Side-chain replacements in a minibinder against an IS200/IS605 family transposase

The target is an IS200/IS605 family transposase from Flammeovirga.

Target sequence: MSHSNNNLWIHLVWSTKEKCPFFTKDILDNKVLPLIKEIAIKEGYQIDAINGYKDHIHCLLLLPNSVSLSTLVKKLKGKSSFLINENEFFKNKFQWGIGYFAVSVSPRFINSTRSYISAQWEKHEKLSLDAELDYFESLTVIT

Starting binder: QDDDNRQTIYLADIEESKFRAVEAELEKRFGARVVADEEKSTITVYNVVDEAYVVELLSRFLR

Here is the predicted structure of the unmutated complex.
Amino acid sequence: MSHSNNNLWIHLVWSTKEKCPFFTKDILDNKVLPLIKEIAIKEGYQIDAINGYKDHIHCLLLLPNSVSLSTLVKKLKGKSSFLINENEFFKNKFQWGIGYFAVSVSPRFINSTRSYISAQWEKHEKLSLDAELDYFESLTVIT
Amino acid sequence: QDDDNRQTIYLADIEESKFRAVEAELEKRFGARVVADEEKSTITVYNVVDEAYVVELLSRFLR
Repeated sequence: MSHSNNNLWIHLVWSTKEKCPFFTKDILDNKVLPLIKEIAIKEGYQIDAINGYKDHIHCLLLLPNSVSLSTLVKKLKGKSSFLINENEFFKNKFQWGIGYFAVSVSPRFINSTRSYISAQWEKHEKLSLDAELDYFESLTVIT
Repeated sequence: QDDDNRQTIYLADIEESKFRAVEAELEKRFGARVVADEEKSTITVYNVVDEAYVVELLSRFLR
């Protein structure tokens, strides 16, 4: 084991099956996100920030060296999909998509990552990536 | 070189063609700062300035 135990910050992202837009903001905030947080607590996983949009989840977490990322993701996705369906959160059968991606986060970027996660609904409701770039360019020219 | 300036991207349960597409897209934006390790299913990017932008790009690219 390393004696310089710097915790590994991870920005984890996964989606619903085929990007199906299962989530409203209300059910996400009041049912889905609290459920995932509860699962993480029971498993001993430290979630720092969690949010999502209609079809995906963003999670900032502190991964201990003793836990593999793949095991953590399998637990969160597997248990949450089971409980979502058992408690009938949605009219249709709920499924997560296959796979995930994650990015390591340097400690100095933790605050900007938190801000990015907290703003998911505002960001996605506003602009596509291409429109976002055009918008920034128009503002730069005007100002 | 600098441990504080690297970002590791973990890609699991992803097709090889998508892994290569992600690698190519990152190389387009970050050039020689991109190092892929297909056996570990990771891509490392050095000297990243905006980690949240990388996540946003990947979120939209990996559908």

All structures and binding effects described here are predicted by computation, not measured.

The first mutant, A12I, is far superior by the score to the starting binder. Position 12, on the binder's first strand, keeps its backbone hydrogen bond and packing with target Y100. Isoleucine probably covers the aromatic ring better, and its branched shape suits a strand. This mutant becomes the template, the best design so far, on which the next replacement is made.

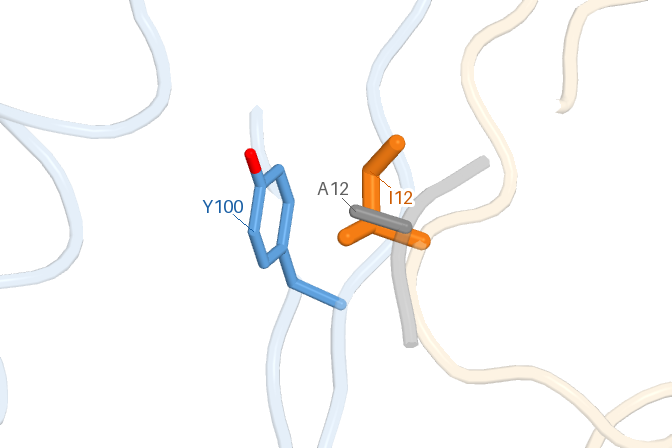
A12I beside target Y100, with the old side chain gray, the new one orange and the target's residues blue. In every panel, a dashed line is a polar contact in that particular model; the discussion ignores those that don't recur across predictions.

Q7M is inferior to the template by the score. Both side chains lie against target V103, but binder E51 loses contact with target V105, and binder V55 with V103. The cost may therefore arise in the binder's second helix.

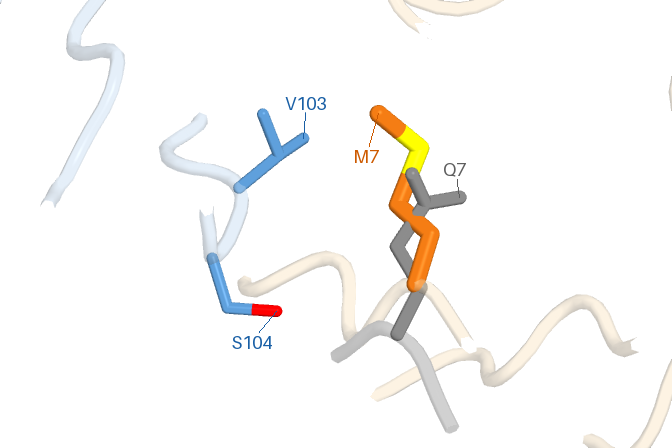
Q7M with target V103 and S104.

R60Y scores as superior and is carried forward. On the second helix, arginine touches target L129 and forms a salt bridge with D130, whereas tyrosine finds no steady partner in this model. The contacts do not explain the gain.

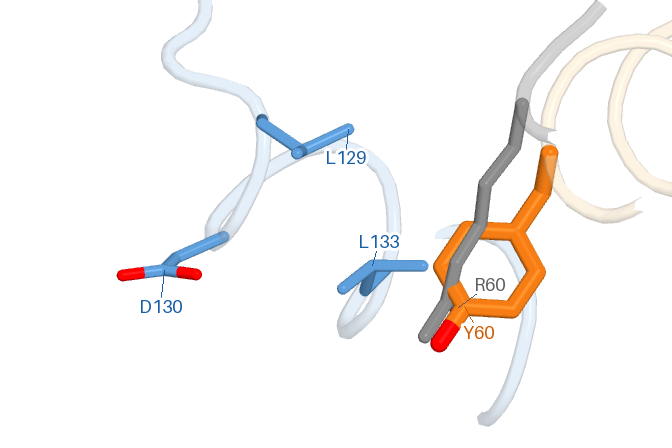
R60Y with target L129, D130 and L133.

With D50N, the mutant is inferior by the score. This binder loop residue trades target F109 for F136, while neighboring binder E51 moves its hydrogen bonds from target H11 and T113 to S106. Either the lost charge or this rearrangement could be responsible.

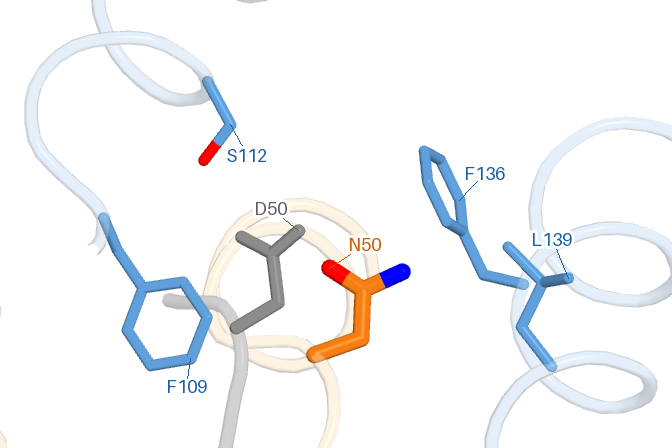
D50N with target F109, S112, F136 and L139.

Together, Q7M and A52L are superior by the score, and both enter the template. Methionine keeps the contact with target V103, while leucine on the second helix reaches target S112 as well as Y116. The binder shifts, bringing its I14 against target G99. Fuller packing by leucine is a plausible reason, given Q7M's earlier result, but A52L is not tested alone.

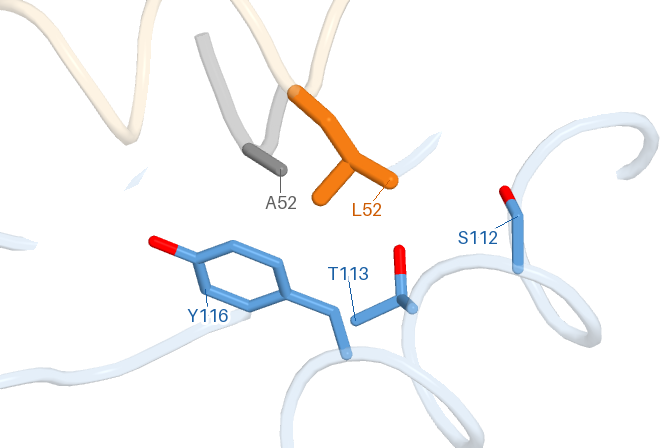
A52L with target S112, T113 and Y116.

E51K is far inferior by the score. Glutamate hydrogen-bonds to both the backbone and side chain of target S106 and rests against F109. Lysine keeps only F109, and the binder moves. A side chain that cannot accept hydrogen bonds seems poorly suited here.

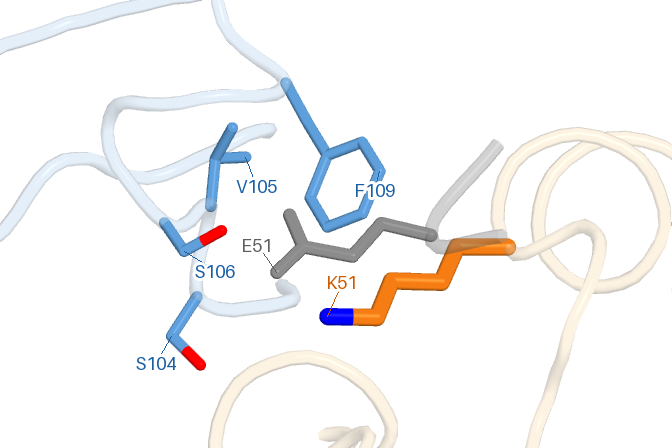
E51K with target S104, V105, S106 and F109.

Pairing R6K with L58A gives a far inferior score. Binder position 6 loses only glancing contacts with target S104 and S106. Alanine still meets target F101, but the binder shifts and its Y10 leaves target L69. Thinner hydrophobic cover on F101 may matter, though the two replacements cannot be separated.

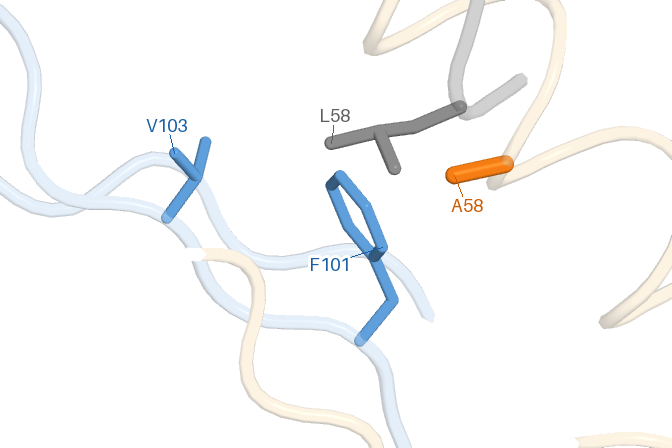
L58A with target F101 and V103.

The mutant carrying M7K and I14S is far inferior by the score. Binder position 7 lets go of target V103, position 14 lets go of target G99, and the binder changes position. Both replacements exchange a nonpolar contact for an unpartnered polar group, so either could contribute.

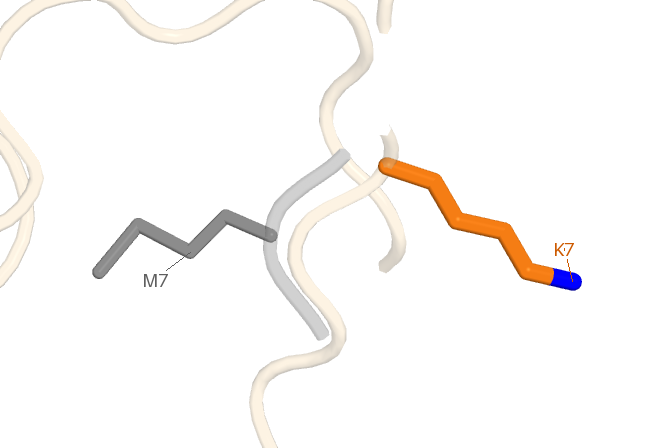
M7K, with the old binder laid onto the new pose.

E56A is superior by the score and joins the template. Glutamate lies against target Y116, whereas alanine sits by E132 and F136. Nearby, binder L52 gains target F136, and binder Y53 touches target L133 and hydrogen-bonds to E137. Removing bulk and negative charge near the acidic E132 probably lets the second helix settle against this target helix.

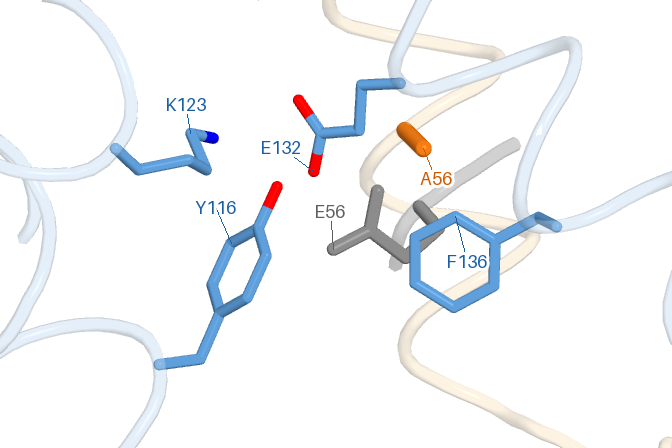
E56A with target Y116, K123, E132 and F136.

By the score, L58I is far inferior. Both isomers touch target F101, and binder L11 and V55 now join them there, but binder V49, E51 and R63 lose packing with target T143, S106 and L129, respectively. Branching next to the backbone may disturb how the helix sits.

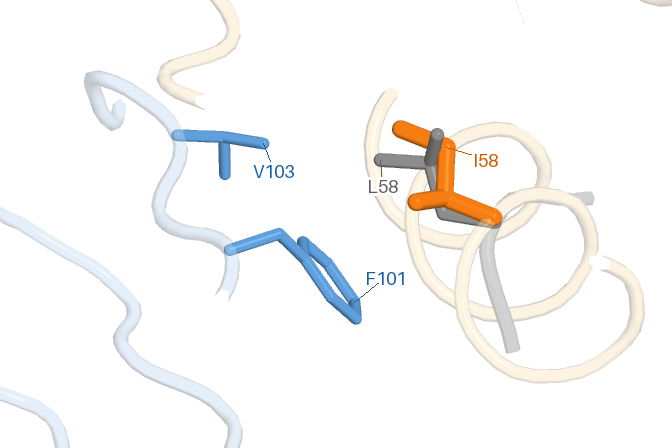
L58I with target F101 and V103.

V49I scores about level with the template, which keeps valine. This binder loop residue gives up target V141 and T143 and only grazes F109, while binder V55 gains target Y116. Its contacts with the target's tail appear to be replaceable.

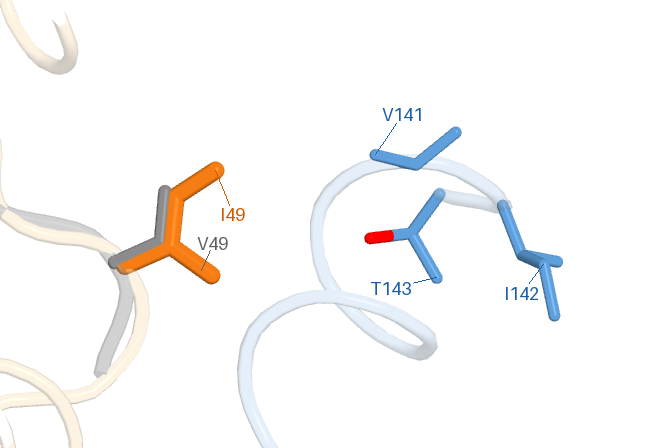
V49I with target V141, I142 and T143.

T8I combined with E51K is inferior by the score. Binder position 8 keeps its hydrogen bonds to target S104, which use the backbone. Lysine again loses target S106, this time bonding to H11 and T113 and lying along V103, V105 and F109. These partners apparently fail to compensate, although T8I's share is unknown.

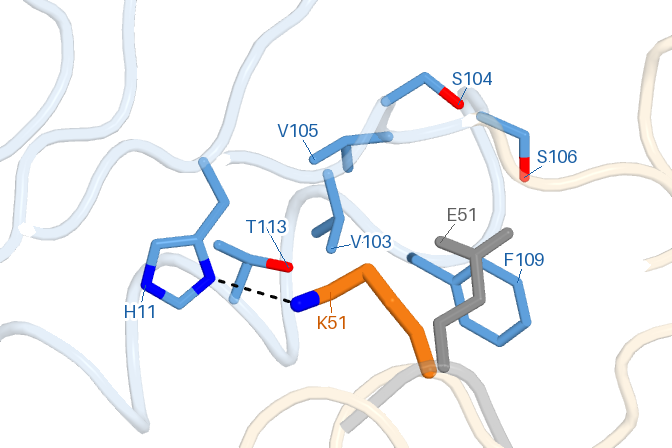
E51K with target H11, V103, V105, S106, F109 and T113.

A24S leaves the score essentially unchanged and is not kept. Neither side chain at this position on the binder's first helix makes steady contact with the target.

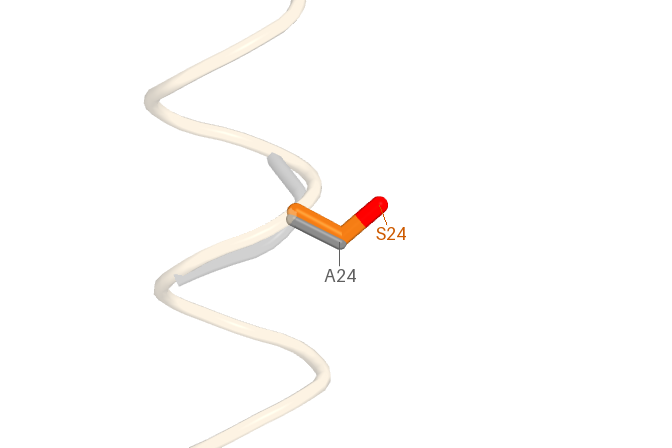
A24S, with no target residue close enough to draw.

R63E makes a mutant that is far inferior by the score. The binder's last residue moves from target L129 to K19, and binder Y60 loses the packing and hydrogen bond it has by now formed with target D130. A negative charge may be unwelcome near that acidic stretch of the target.

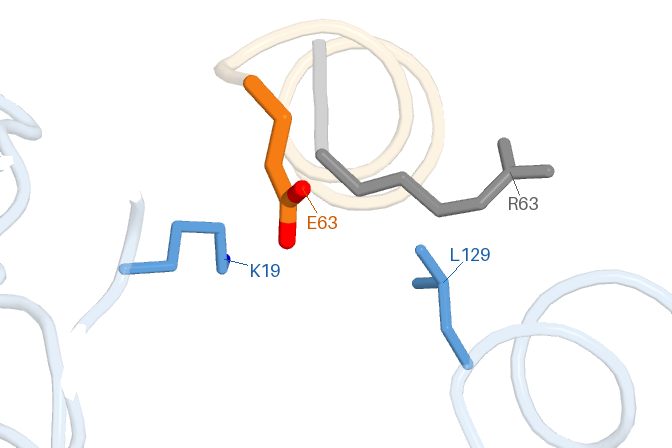
R63E with target K19 and L129.

E15P with L58I scores as far inferior. Binder loop position 15 has no steady target contact before or after, and isoleucine again shares target F101 with binder L11 and V55. The result resembles L58I alone, so proline offers no evident rescue.

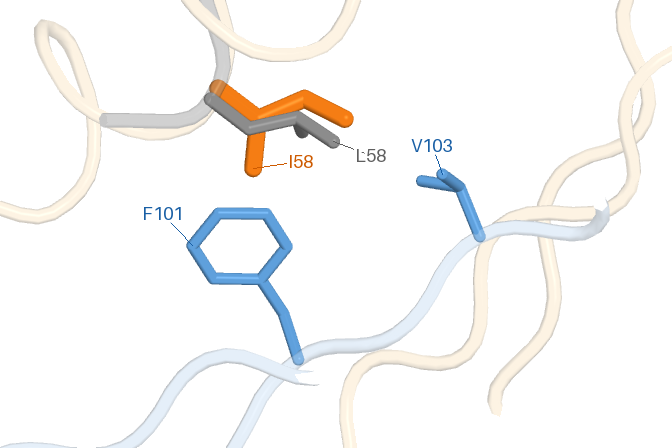
L58I in the mutant with E15P, beside target F101 and V103.

L58I with S59M is about equal to the template by the score and is not adopted. Serine only brushes target F101 and L129, while methionine packs against both and reaches target H56. Since L58I alone is far inferior, methionine appears to offset its cost, perhaps through this added packing.

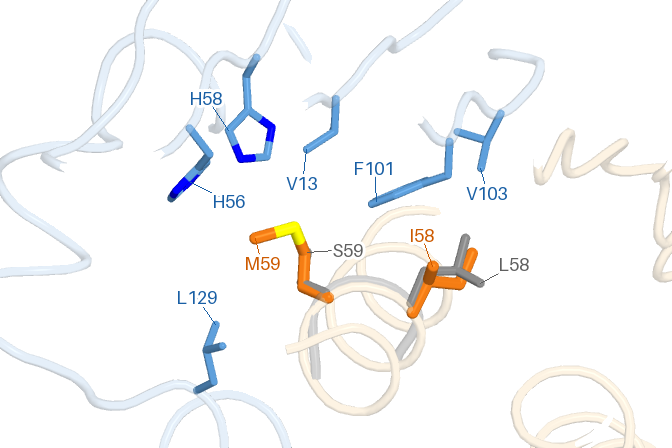
S59M and L58I with target H56, F101, V103 and L129.

R6T makes little difference to the score, so arginine stays. Both residues merely skim target S104 and S106, suggesting that the positive charge here contributes little.

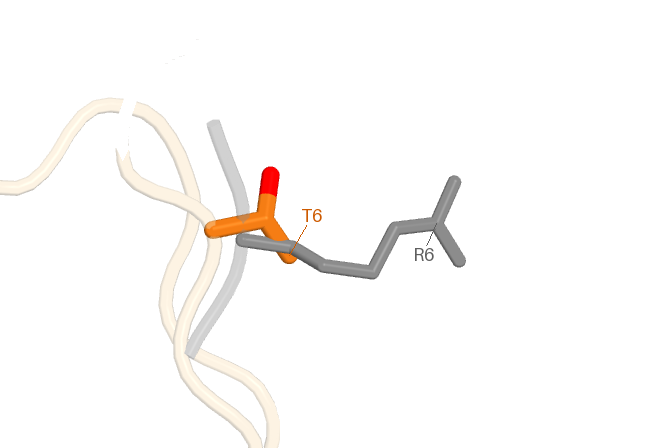
R6T, with no target residue close enough to draw.

The I9V and L58I mutant is inferior by the score. Valine preserves the strand's contact with target V103, and binder I58, L11 and V55 again gather on target F101. The loss is smaller than with L58I alone, possibly because a smaller strand residue leaves more room.

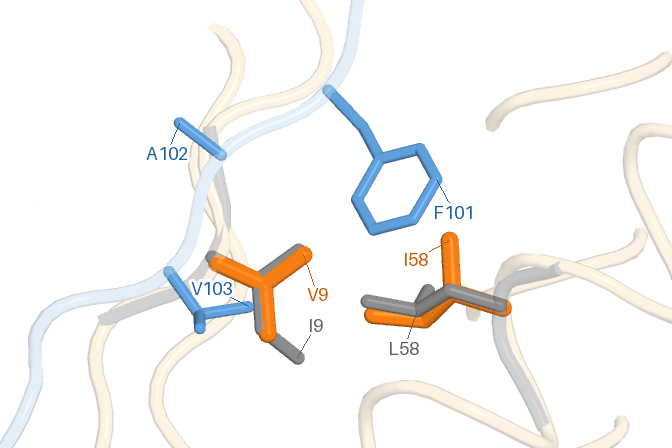
I9V and L58I with target F101, A102 and V103.

S59M alone scores on a par with the template and is not retained. Methionine again meets target H56, F101 and L129, but binder I14 leaves target G99 and binder Y60 loses its hydrogen bond to target D130. Gains and losses may cancel, making methionine's benefit dependent on its neighbor at 58.

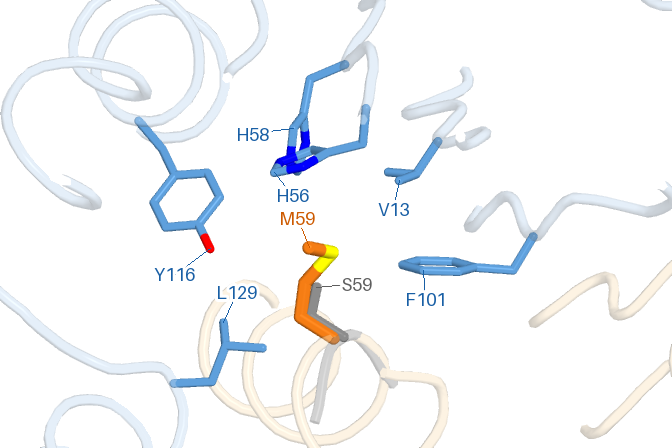
S59M with target H56, F101, Y116 and L129.

The best design carries Q7M, A12I, A52L, E56A and R60Y. It is far superior to the start by the score, and its interface is predicted with confidence.

Final binder: QDDDNRMTIYLIDIEESKFRAVEAELEKRFGARVVADEEKSTITVYNVVDELYVVALLSYFLR

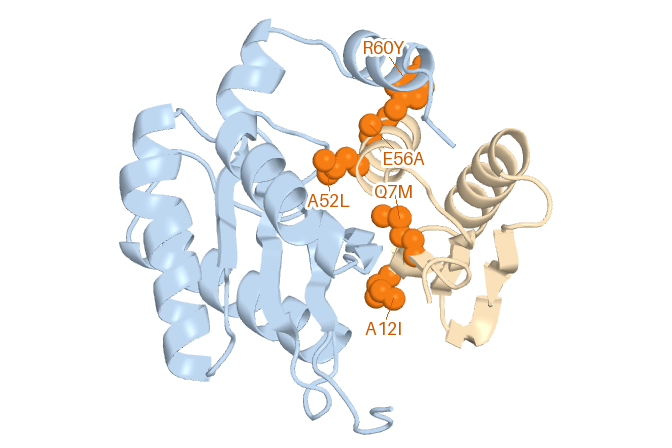
The final complex, with the target pale blue, the binder pale orange and side chains that differ from the start as orange spheres.

The predictions favor a binder strand whose positions 8, 10 and 12 pair through the backbone with target S104, A102 and Y100. Its side chains are largely hydrophobic, with isoleucine at 12 against Y100, tyrosine at 10 against target L69, and nonpolar residues at 7 and 9 over target V103.

On the binder's second helix, they favor glutamate at 51 to accept hydrogen bonds from target S106, leucine at 52 by target Y116, a small neutral residue at 56 facing target E132 and F136, leucine at 58 on target F101, and tyrosine at 60 by target L129, D130 and L133. They disfavor reversing the charge at binder position 51 or 63, asparagine at 50, polar residues at 7 and 14 together, and isoleucine at 58 unless methionine at 59 accompanies it.